Researcher: What surface does this antibody Fv cover on its target, a LysR family transcriptional regulator from Comamonas thiooxydans?

The target sequence is: MSKIDRVLRSNLKLRHLQLLVALDQFRHLGRAAEFLAVTQPAVSKTLAEVERMLGMVLFERSTRGTEPTAAGVSMVRFARSVLAGFERTRDEMAAEASGARGRTTKKQVRMQKSP

The starting design is: VH: QVQLQQSDAELVKPGASVKISCKASGYTFTDHYMHWVKQKPEQGLEWIGYIYPGDGETKYNEKFKGKATLTADKSSSTAYMQLNSLTSEDSAVYFCKMLGLGYWGQGTTLTVSS VL: DIVMTQSQKFMSTSLGNRVSVTCKASQNISFAVAWFQQKPGQSPKTLIYSLSIYLSGVPDRFTGSGSGTDFTLTINNVQSEDLAEYFCQQLSSEPTTFGGGTKLEIK

Structure prediction before any mutation:
Amino acid sequence: MSKIDRVLRSNLKLRHLQLLVALDQFRHLGRAAEFLAVTQPAVSKTLAEVERMLGMVLFERSTRGTEPTAAGVSMVRFARSVLAGFERTRDEMAAEASGARGRTTKKQVRMQKSP
Amino acid sequence: QVQLQQSDAELVKPGASVKISCKASGYTFTDHYMHWVKQKPEQGLEWIGYIYPGDGETKYNEKFKGKATLTADKSSSTAYMQLNSLTSEDSAVYFCKMLGLGYWGQGTTLTVSS
Amino acid sequence: DIVMTQSQKFMSTSLGNRVSVTCKASQNISFAVAWFQQKPGQSPKTLIYSLSIYLSGVPDRFTGSGSGTDFTLTINNVQSEDLAEYFCQQLSSEPTTFGGGTKLEIK
């Protein structure tokens, strides 16, 4: 099992995928941080974590913007696909639950705990 | 915590200029974009532009180029929006806001009356 | 410019019901949408960014869904304090633009 295969199967979290797609969308650490509702240092730290896990640079940083590398393009494509599947599944499950009266407490993915 | 405190309501005559302030506290002013938004009761919300106080970078909605000028004073952690050549169409509530964490100023009501 | 359309200007419901506020973008904006609540006489309050990013202090009965061009804010178990106007905003391209708003009335 390659290092990349292990990281993709085990170590990546949803918040890592959200970060990668936001960085690709906005091409700017500050604007991505705005969308992710976190600070720019938190975005930088999380990106560094992902890059360290993979042993690959995913985004090249400059004073004016952030551009994906070839590996970054591949990882963003993967992340978009996973997040689309997550959204589709949640929507399908919510549609199933809409036939029941809203008395059931649902678990939520929580994004509020900051380092 | 984070607070965006805007200057008081303004009543002005057509043709004048005003400068609305937005004093930020509770975070590092130079590390976040400051956005400005116009709200009219019948026309909803319009984005005016932003400034990044760290380097002074600005971006404007084309609709507001020449109308609005965005500046920031790092030493006082205060963003400013100047509106020029005022007409009745400029009467609105103006907000400063941080897009990400959702903090909004309390709004500044501008009334342009002859 | 990207036009954001909220086709329902007014909605009326009862306490405890489930309501959905919809928003349509004039072109694909992927996931780059945010939702705001504005109570009468108050500043707007940001509720949700897509990708399951919820802001602090937002009740868990608020959920956002959709991608591409069609987006929905769902309020489960509507409470009296949810009397407000709800706006969507696209964050994909500049100028960032807002929907026209949907006023929720609670009977």
């Amino acid at each position: 099992m390659s290092k990349i295969d292990r990281v993709l199967r085990s170590n990546l979290k949803l918040r890592h995928l959200q970060l990668l797609v936001a960085l690709d969308q906005f091409r700017h650490l500050g604007r991505a941080a705005e969308f992710l509702a976190v600070t720019q240092p938190a975005v930088s730290k999380t990106l560094a974590e992902v890059e360290r896990m993979l042993g690959m640079v995913l985004f090249e940083r400059s004073t004016r913007g952030t551009e994906p590398t070839a590996a970054g393009v591949s990882m963003v494509r993967f992340a978009r696909s996973v997040l689309a599947g997550f959204e589709r599944t949640r929507d399908e499950m919510a549609a199933e639950a809409s036939g029941a009266r809203g008395r059931t407490t649902k678990k939520q993915v929580r994004m509020q705990k900051s380092p | 915590q984070v607070q965006l405190q805007q200057s008081d309501a303004e009543l002005v005559k057509p043709g004048a200029s005003v400068k609305i302030s937005c004093k930020a506290s509770g975070y590092t002013f130079t590390d976040h974009y400051m956005h400005w938004v116009k709200q009219k009761p019948e026309q909803g919300l319009e984005w005016i532009g932003y400034i990044y106080p760290g380097d002074g970078e600005t971006k404007y909605n084309e609709k507001f180029k020449g109308k609005a000028t965005l500046t920031a004073d790092k030493s006082s952690s205060t963003a400013y929006m100047q509106l020029n050549s005022l007409t009745s169409e400029d009467s609105a509530v103006y907000f400063c806001k941080m897009l990400g964490l959702g903090y909004w100023g309390q709004g500044t009501t501008l009334t342009v009356s002859s | 410019d990207i036009v954001m359309t909220q086709s329902q200007k007014f909605m009326s419901t009862s306490l405890g019901n489930r309501v959905s506020v919809t928003c349509k973008a004039s072109q694909n904006i992927s996931f780059a949408v945010a939702w705001f609540q504005q109570k009468p006489g108050q500043s707007p309050k940001t509720l949700i960014y897509s990708l399951s990013i919820y802001l602090s202090g937002v009740p868990d009965r608020f959920t956002g869904s959709g991608s591409g061009t069609d987006f929905t804010l769902t309020i489960n178990n509507v409470q009296s304090e949810d009397l407000a106007e709800y706006f969507c905003q696209q964050l994909s391209s500049e100028p960032t633009t807002f929907g026209g708003g949907t006023k929720l009335e609670i009977k």

Modeller: It covers a mostly helical patch with hydrophobic and charged parts. The light chain lies against target V21, F26, F35 and L36 and forms a salt bridge with R31, while the heavy chain gathers around target E34. Numbering is sequential along each chain. All structures and outcomes here are computed, not measured experimentally.

Researcher: Would heavy-chain Y33F disrupt binding to the target?

Modeller: No, predicted binding looks undisturbed. Phenylalanine still rests against target G30 and E34, though contact with R31 is lost, so the tyrosine hydroxyl seems dispensable. A tie is not carried forward, and the starting design remains the best so far.

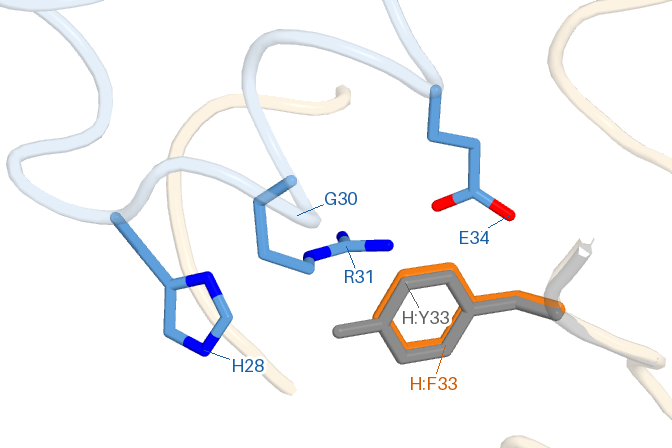
Heavy-chain Y33F near target G30, R31 and E34, with the old side chain gray, the new one orange and target residues blue. Dashes in these pictures mark polar contacts in a single prediction; the text follows the consensus of the predictions, so the two can differ.

Researcher: Would one anticipate heavy-chain L101N + light-chain Y54K to bind less well than the best design so far?

Modeller: Yes, weaker binding is anticipated. The leucine lies against target A37, and the tyrosine grazes target R90. Losing a hydrophobic contact or putting lysine near arginine could be costly, but this candidate has no reliable pose to check.

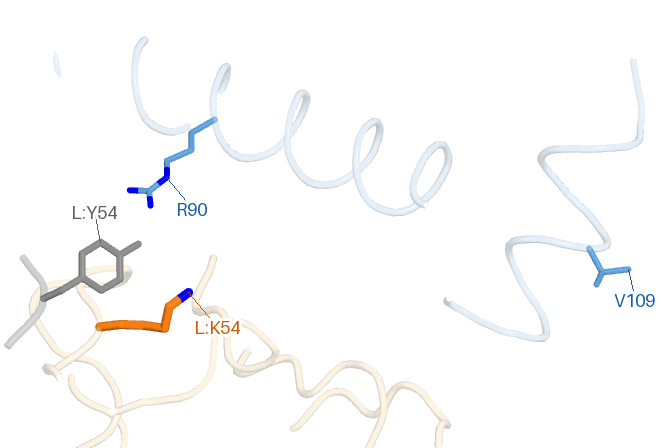
Light-chain Y54K with target R90 and V109.

Researcher: Is light-chain S92N likely to hurt the interaction?

Modeller: No, it is predicted to stay the same. Asparagine preserves serine's hydrogen bond to target Q25. Light-chain S30 loses its bond to target R80 at no evident cost.

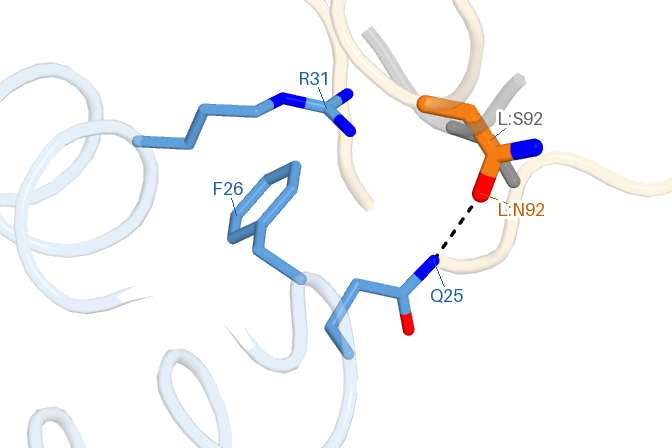
Light-chain S92N with target Q25, F26 and R31.

Researcher: Could light-chain S56T + L91F weaken the interaction?

Modeller: Unlikely; it is expected to stay similar. Position 56 makes no steady contact either way, and phenylalanine at 91 meets target F26 and F35 as leucine does. The binder shifts, apparently accommodating the ring without benefit.

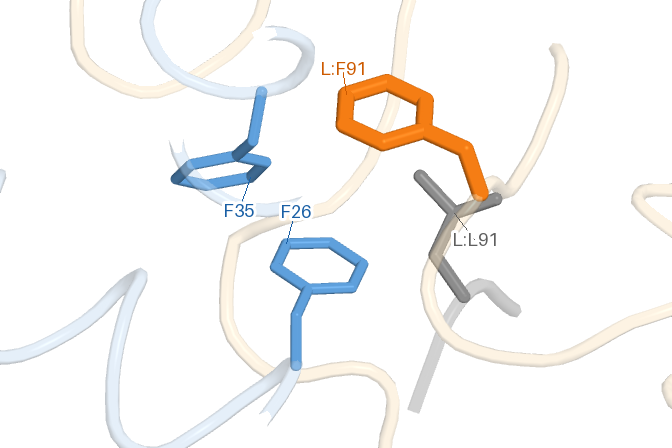
Light-chain L91F with target F26 and F35.

Researcher: Would light-chain F31V + S92T disrupt binding?

Modeller: No, modelled binding holds. Valine only brushes target V21, where phenylalanine packs, and threonine keeps the hydrogen bond to target Q25. Light-chain A32 gains contact with target F26, perhaps compensating.

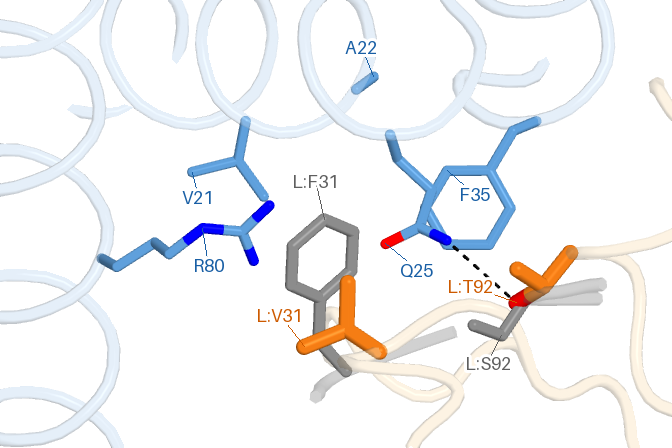
Light-chain F31V + S92T with target V21, Q25 and F35.

Researcher: Would one expect weaker binding from light-chain Y49W + L91A?

Modeller: No, comparable binding is expected. Tryptophan keeps tyrosine's contact with target F35 and adds a hydrogen bond to its backbone, while alanine largely gives up leucine's packing against target F26 and F35. The pose shifts, and gains and losses may cancel.

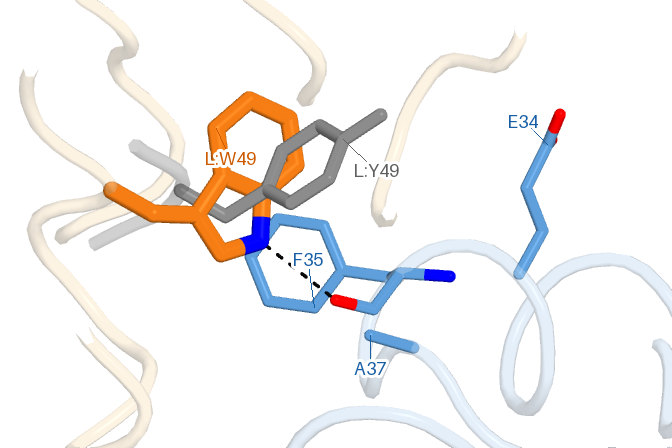
Light-chain Y49W with target E34, F35 and A37.

Researcher: Is heavy-chain Y33T + light-chain Y49P likely to hurt?

Modeller: Yes, it is predicted to hurt binding. Two rings disappear, the first from target G30, R31 and E34, the second from target F35. Proline might also distort the framework, though no dependable pose shows what happens.

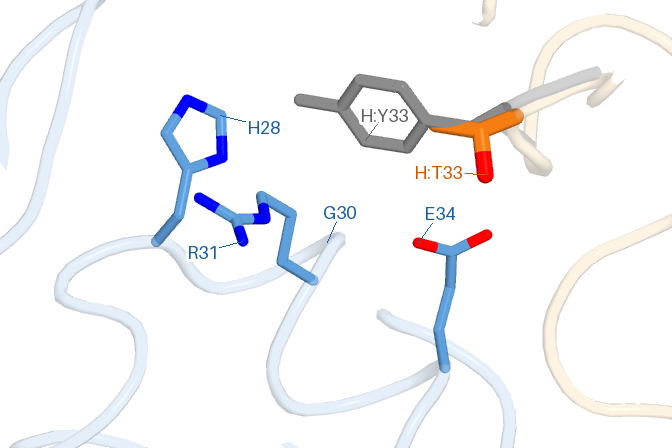
Heavy-chain Y33T, overlaid on the earlier pose, with target G30, R31 and E34.

Researcher: Could heavy-chain H35F + light-chain L55P weaken the interaction?

Modeller: Yes, a weaker interaction is predicted, with an uncertain pose. The histidine hydrogen-bonds to target E34, which phenylalanine cannot do. The leucine only skims target A37, but proline could reshape its loop, so either mutation may be responsible.

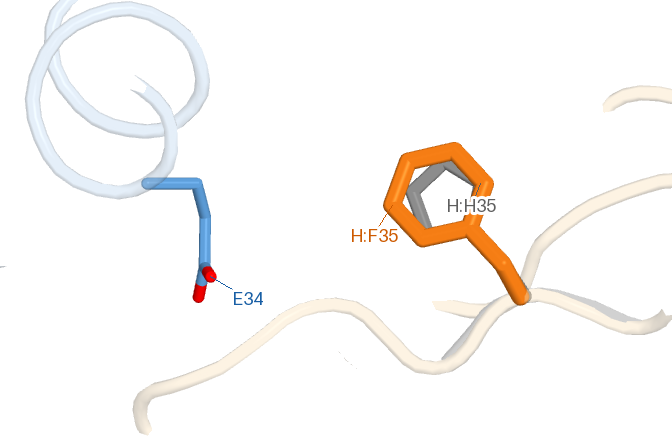
Heavy-chain H35F with target E34.

Researcher: Would heavy-chain H35F + L101I disrupt binding?

Modeller: Yes, predicted binding suffers, again without a trustworthy pose. Isoleucine keeps the position facing target A37 hydrophobic, so suspicion falls on losing histidine's bond to target E34. Still, neither candidate containing H35F isolates it.

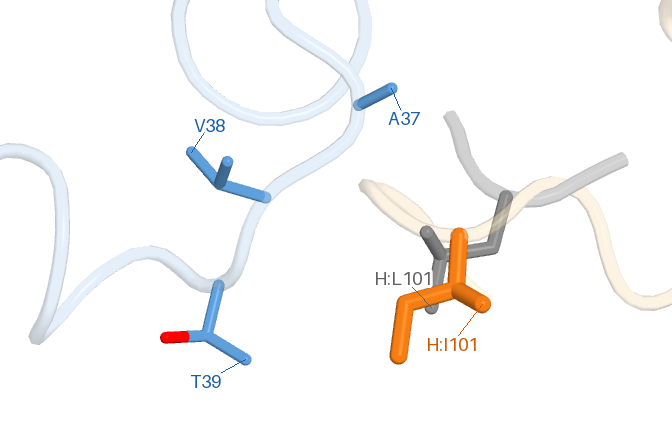
Heavy-chain L101I with target A37, V38 and T39.

Researcher: Would one anticipate the light-chain L55F variant to bind less well?

Modeller: No, comparable binding is anticipated. Leucine hardly reaches target A37, and phenylalanine finds no steady partner in a shifted pose, suggesting a peripheral position.

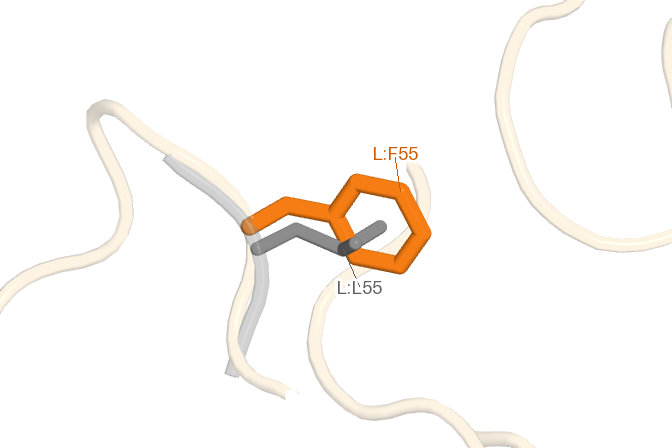
Light-chain L55F, with no target residue close enough to draw.

Researcher: Is light-chain Y54W likely to hurt the interaction?

Modeller: No, the computed interaction stays about the same. Although the binder shifts, tryptophan merely grazes target R90 as tyrosine does, so the larger ring seems to add little.

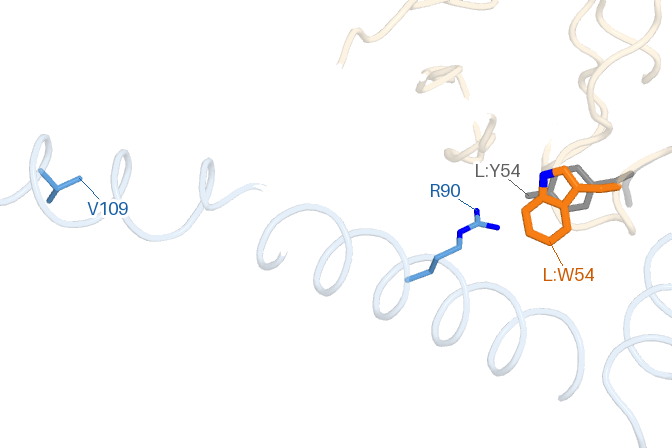
Light-chain Y54W with target R90 and V109.

Researcher: Could heavy-chain L99S + light-chain I53P weaken the interaction?

Modeller: Yes, it is expected to weaken it. The leucine rests on target E34 and the isoleucine on target F35 and L36. Serine offers less packing surface and proline restricts the backbone, but without a credible pose these explanations are tentative.

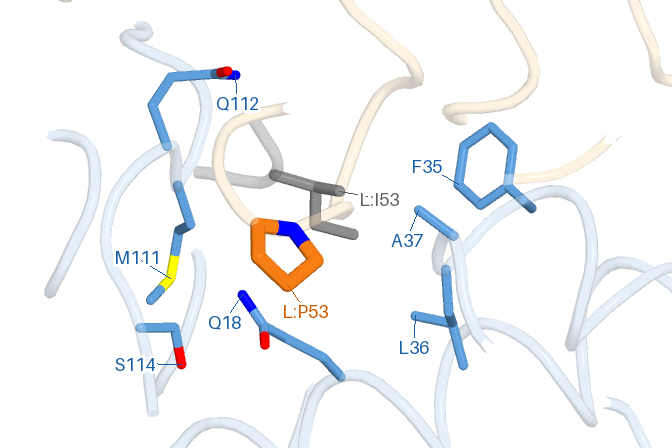
Light-chain I53P with target Q18, F35 and L36.

Researcher: Would heavy-chain G54K + light-chain Y49K disrupt binding?

Modeller: No, it greatly enhances predicted binding, and both mutations are carried forward. Light-chain K49 packs against target F35 as tyrosine does, and adds hydrogen bonds to the backbone of target E34 and F35. Carbonyls near a helix end plausibly suit lysine's positive tip. Heavy-chain position 54 has no steady contact before or after, so K49 looks the likelier contributor, though the pair is not separated.

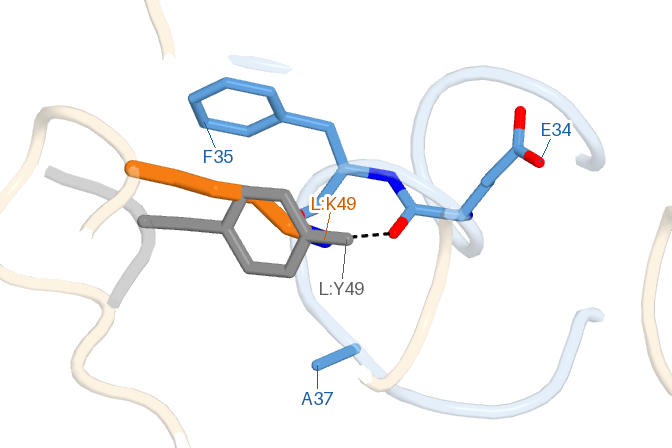
Light-chain Y49K with target E34, F35 and A37.

Researcher: Would one anticipate light-chain F31I to bind less well than this new best design?

Modeller: No; one would anticipate better binding, and the mutation is kept. In this background phenylalanine contacts target V21, Q25 and R80, whereas isoleucine contacts V21, Q25 and F35. Heavy-chain Y33 also regains target R31, and light-chain L51 regains packing against target Q18. Isoleucine may fit this hydrophobic patch better than the ring while reaching further than the earlier valine.

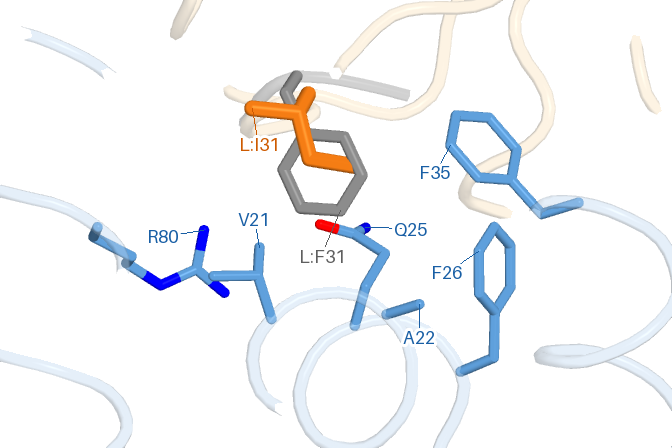
Light-chain F31I with target V21, Q25, F35 and R80.

Researcher: Is heavy-chain G100S likely to hurt?

Modeller: No, the predicted interaction is much the same. Serine settles against target E34, which glycine only brushes, but the added contact brings no clear gain and glycine stays.

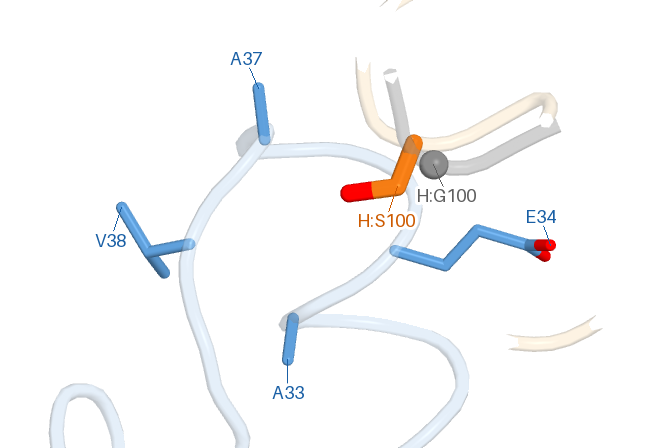
Heavy-chain G100S with target E34 and A37.

Researcher: Could light-chain I29Q + E94D weaken the interaction?

Modeller: Unlikely; it is predicted to strengthen it, making this the best design so far. Position 29 loses a faint contact with target Q25, and aspartate keeps the salt bridge to target R31 on a shorter side chain. Elsewhere, light-chain S52 gains a hydrogen bond to target E87, and light-chain A32 and L51 gain packing, while light-chain I31 and heavy-chain L101 lose some. The interface may settle more favorably, but the contacts do not reveal which mutation helps.

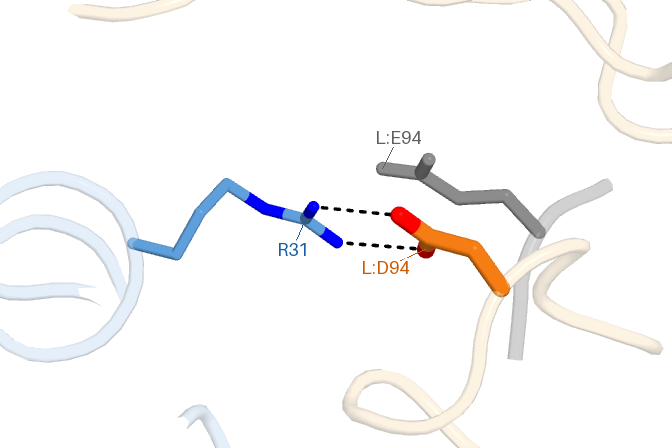
Light-chain E94D with target R31.

Researcher: Would heavy-chain L99S + light-chain K49Y disrupt binding?

Modeller: Yes, modelled binding is far weaker. Serine retains leucine's contact with target E34 and even adds a hydrogen bond. Tyrosine still lies against target F35 but loses lysine's bond to its backbone. That supports a role for K49, although every candidate replacing heavy-chain L99 so far also fares worse.

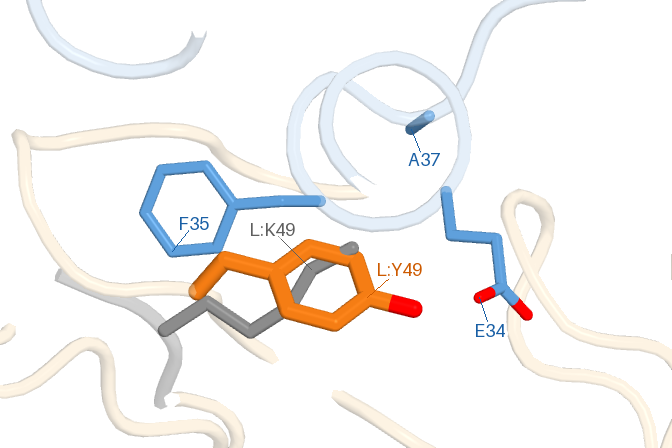
Light-chain K49Y with target E34, F35 and A37.

Researcher: Would one expect heavy-chain L99Q + light-chain D94Y to bind less well than the best design so far?

Modeller: Yes, weaker binding is expected. Glutamine keeps the contact with target E34. Tyrosine packs against target R31 and hydrogen-bonds to it, but the salt bridge disappears, as does a backbone hydrogen bond between light-chain L91 and that arginine. Losing the charge pair is a plausible cause, though L99Q may contribute.

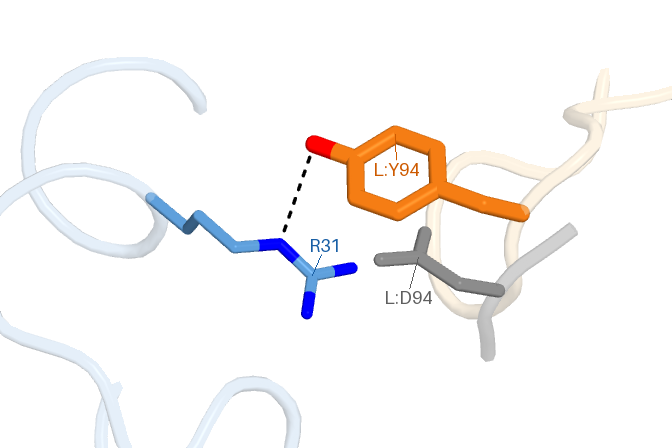
Light-chain D94Y with target R31.

Researcher: Which design is best overall?

Modeller: The one carrying heavy-chain G54K with light-chain I29Q + F31I + Y49K + E94D. It is predicted to bind far better than the start, with a confidently modelled interface.

Its sequence is: VH: QVQLQQSDAELVKPGASVKISCKASGYTFTDHYMHWVKQKPEQGLEWIGYIYPKDGETKYNEKFKGKATLTADKSSSTAYMQLNSLTSEDSAVYFCKMLGLGYWGQGTTLTVSS VL: DIVMTQSQKFMSTSLGNRVSVTCKASQNQSIAVAWFQQKPGQSPKTLIKSLSIYLSGVPDRFTGSGSGTDFTLTINNVQSEDLAEYFCQQLSSDPTTFGGGTKLEIK

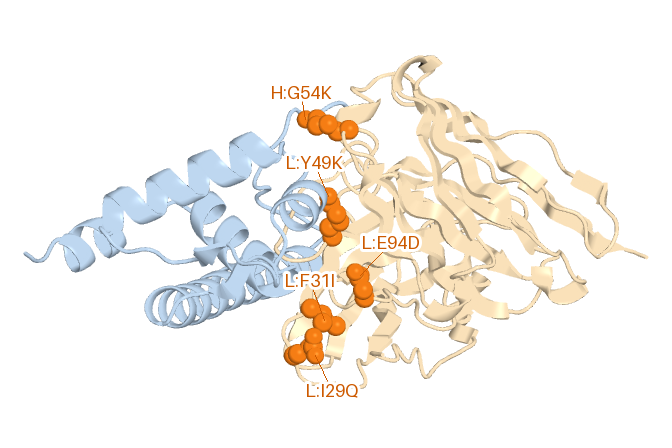
The final complex, with the target pale blue, the binder pale orange and side chains that differ from the start as orange spheres.

Researcher: What does this target want from a binder?

Modeller: The predictions favor hydrophobic cover with well-placed polar partners. Light-chain A32, L51, I53 and L91 surround target F35 and its neighbors. At light-chain 49 they favor lysine, which both packs against target F35 and bonds to its backbone, although its gain comes alongside heavy-chain G54K. Isoleucine is preferred to phenylalanine at light-chain 31.

Among the polar contacts, they favor an acidic residue at light-chain 94 for target R31, aspartate in the best design, and heavy-chain H35 as a hydrogen-bond partner for target E34, flanked by heavy-chain L99 and an aromatic ring at 33. Light-chain S52 bonds to target E87 and R90, and light-chain 92 tolerates several small polar side chains.

Larger rings at light-chain 54 and 55 bring no predicted gain. The paired mutations suggest avoiding proline at light-chain 49, 53 and 55, polar replacements for heavy-chain L99 and L101, and removal of either the histidine facing target E34 or the negative charge facing target R31.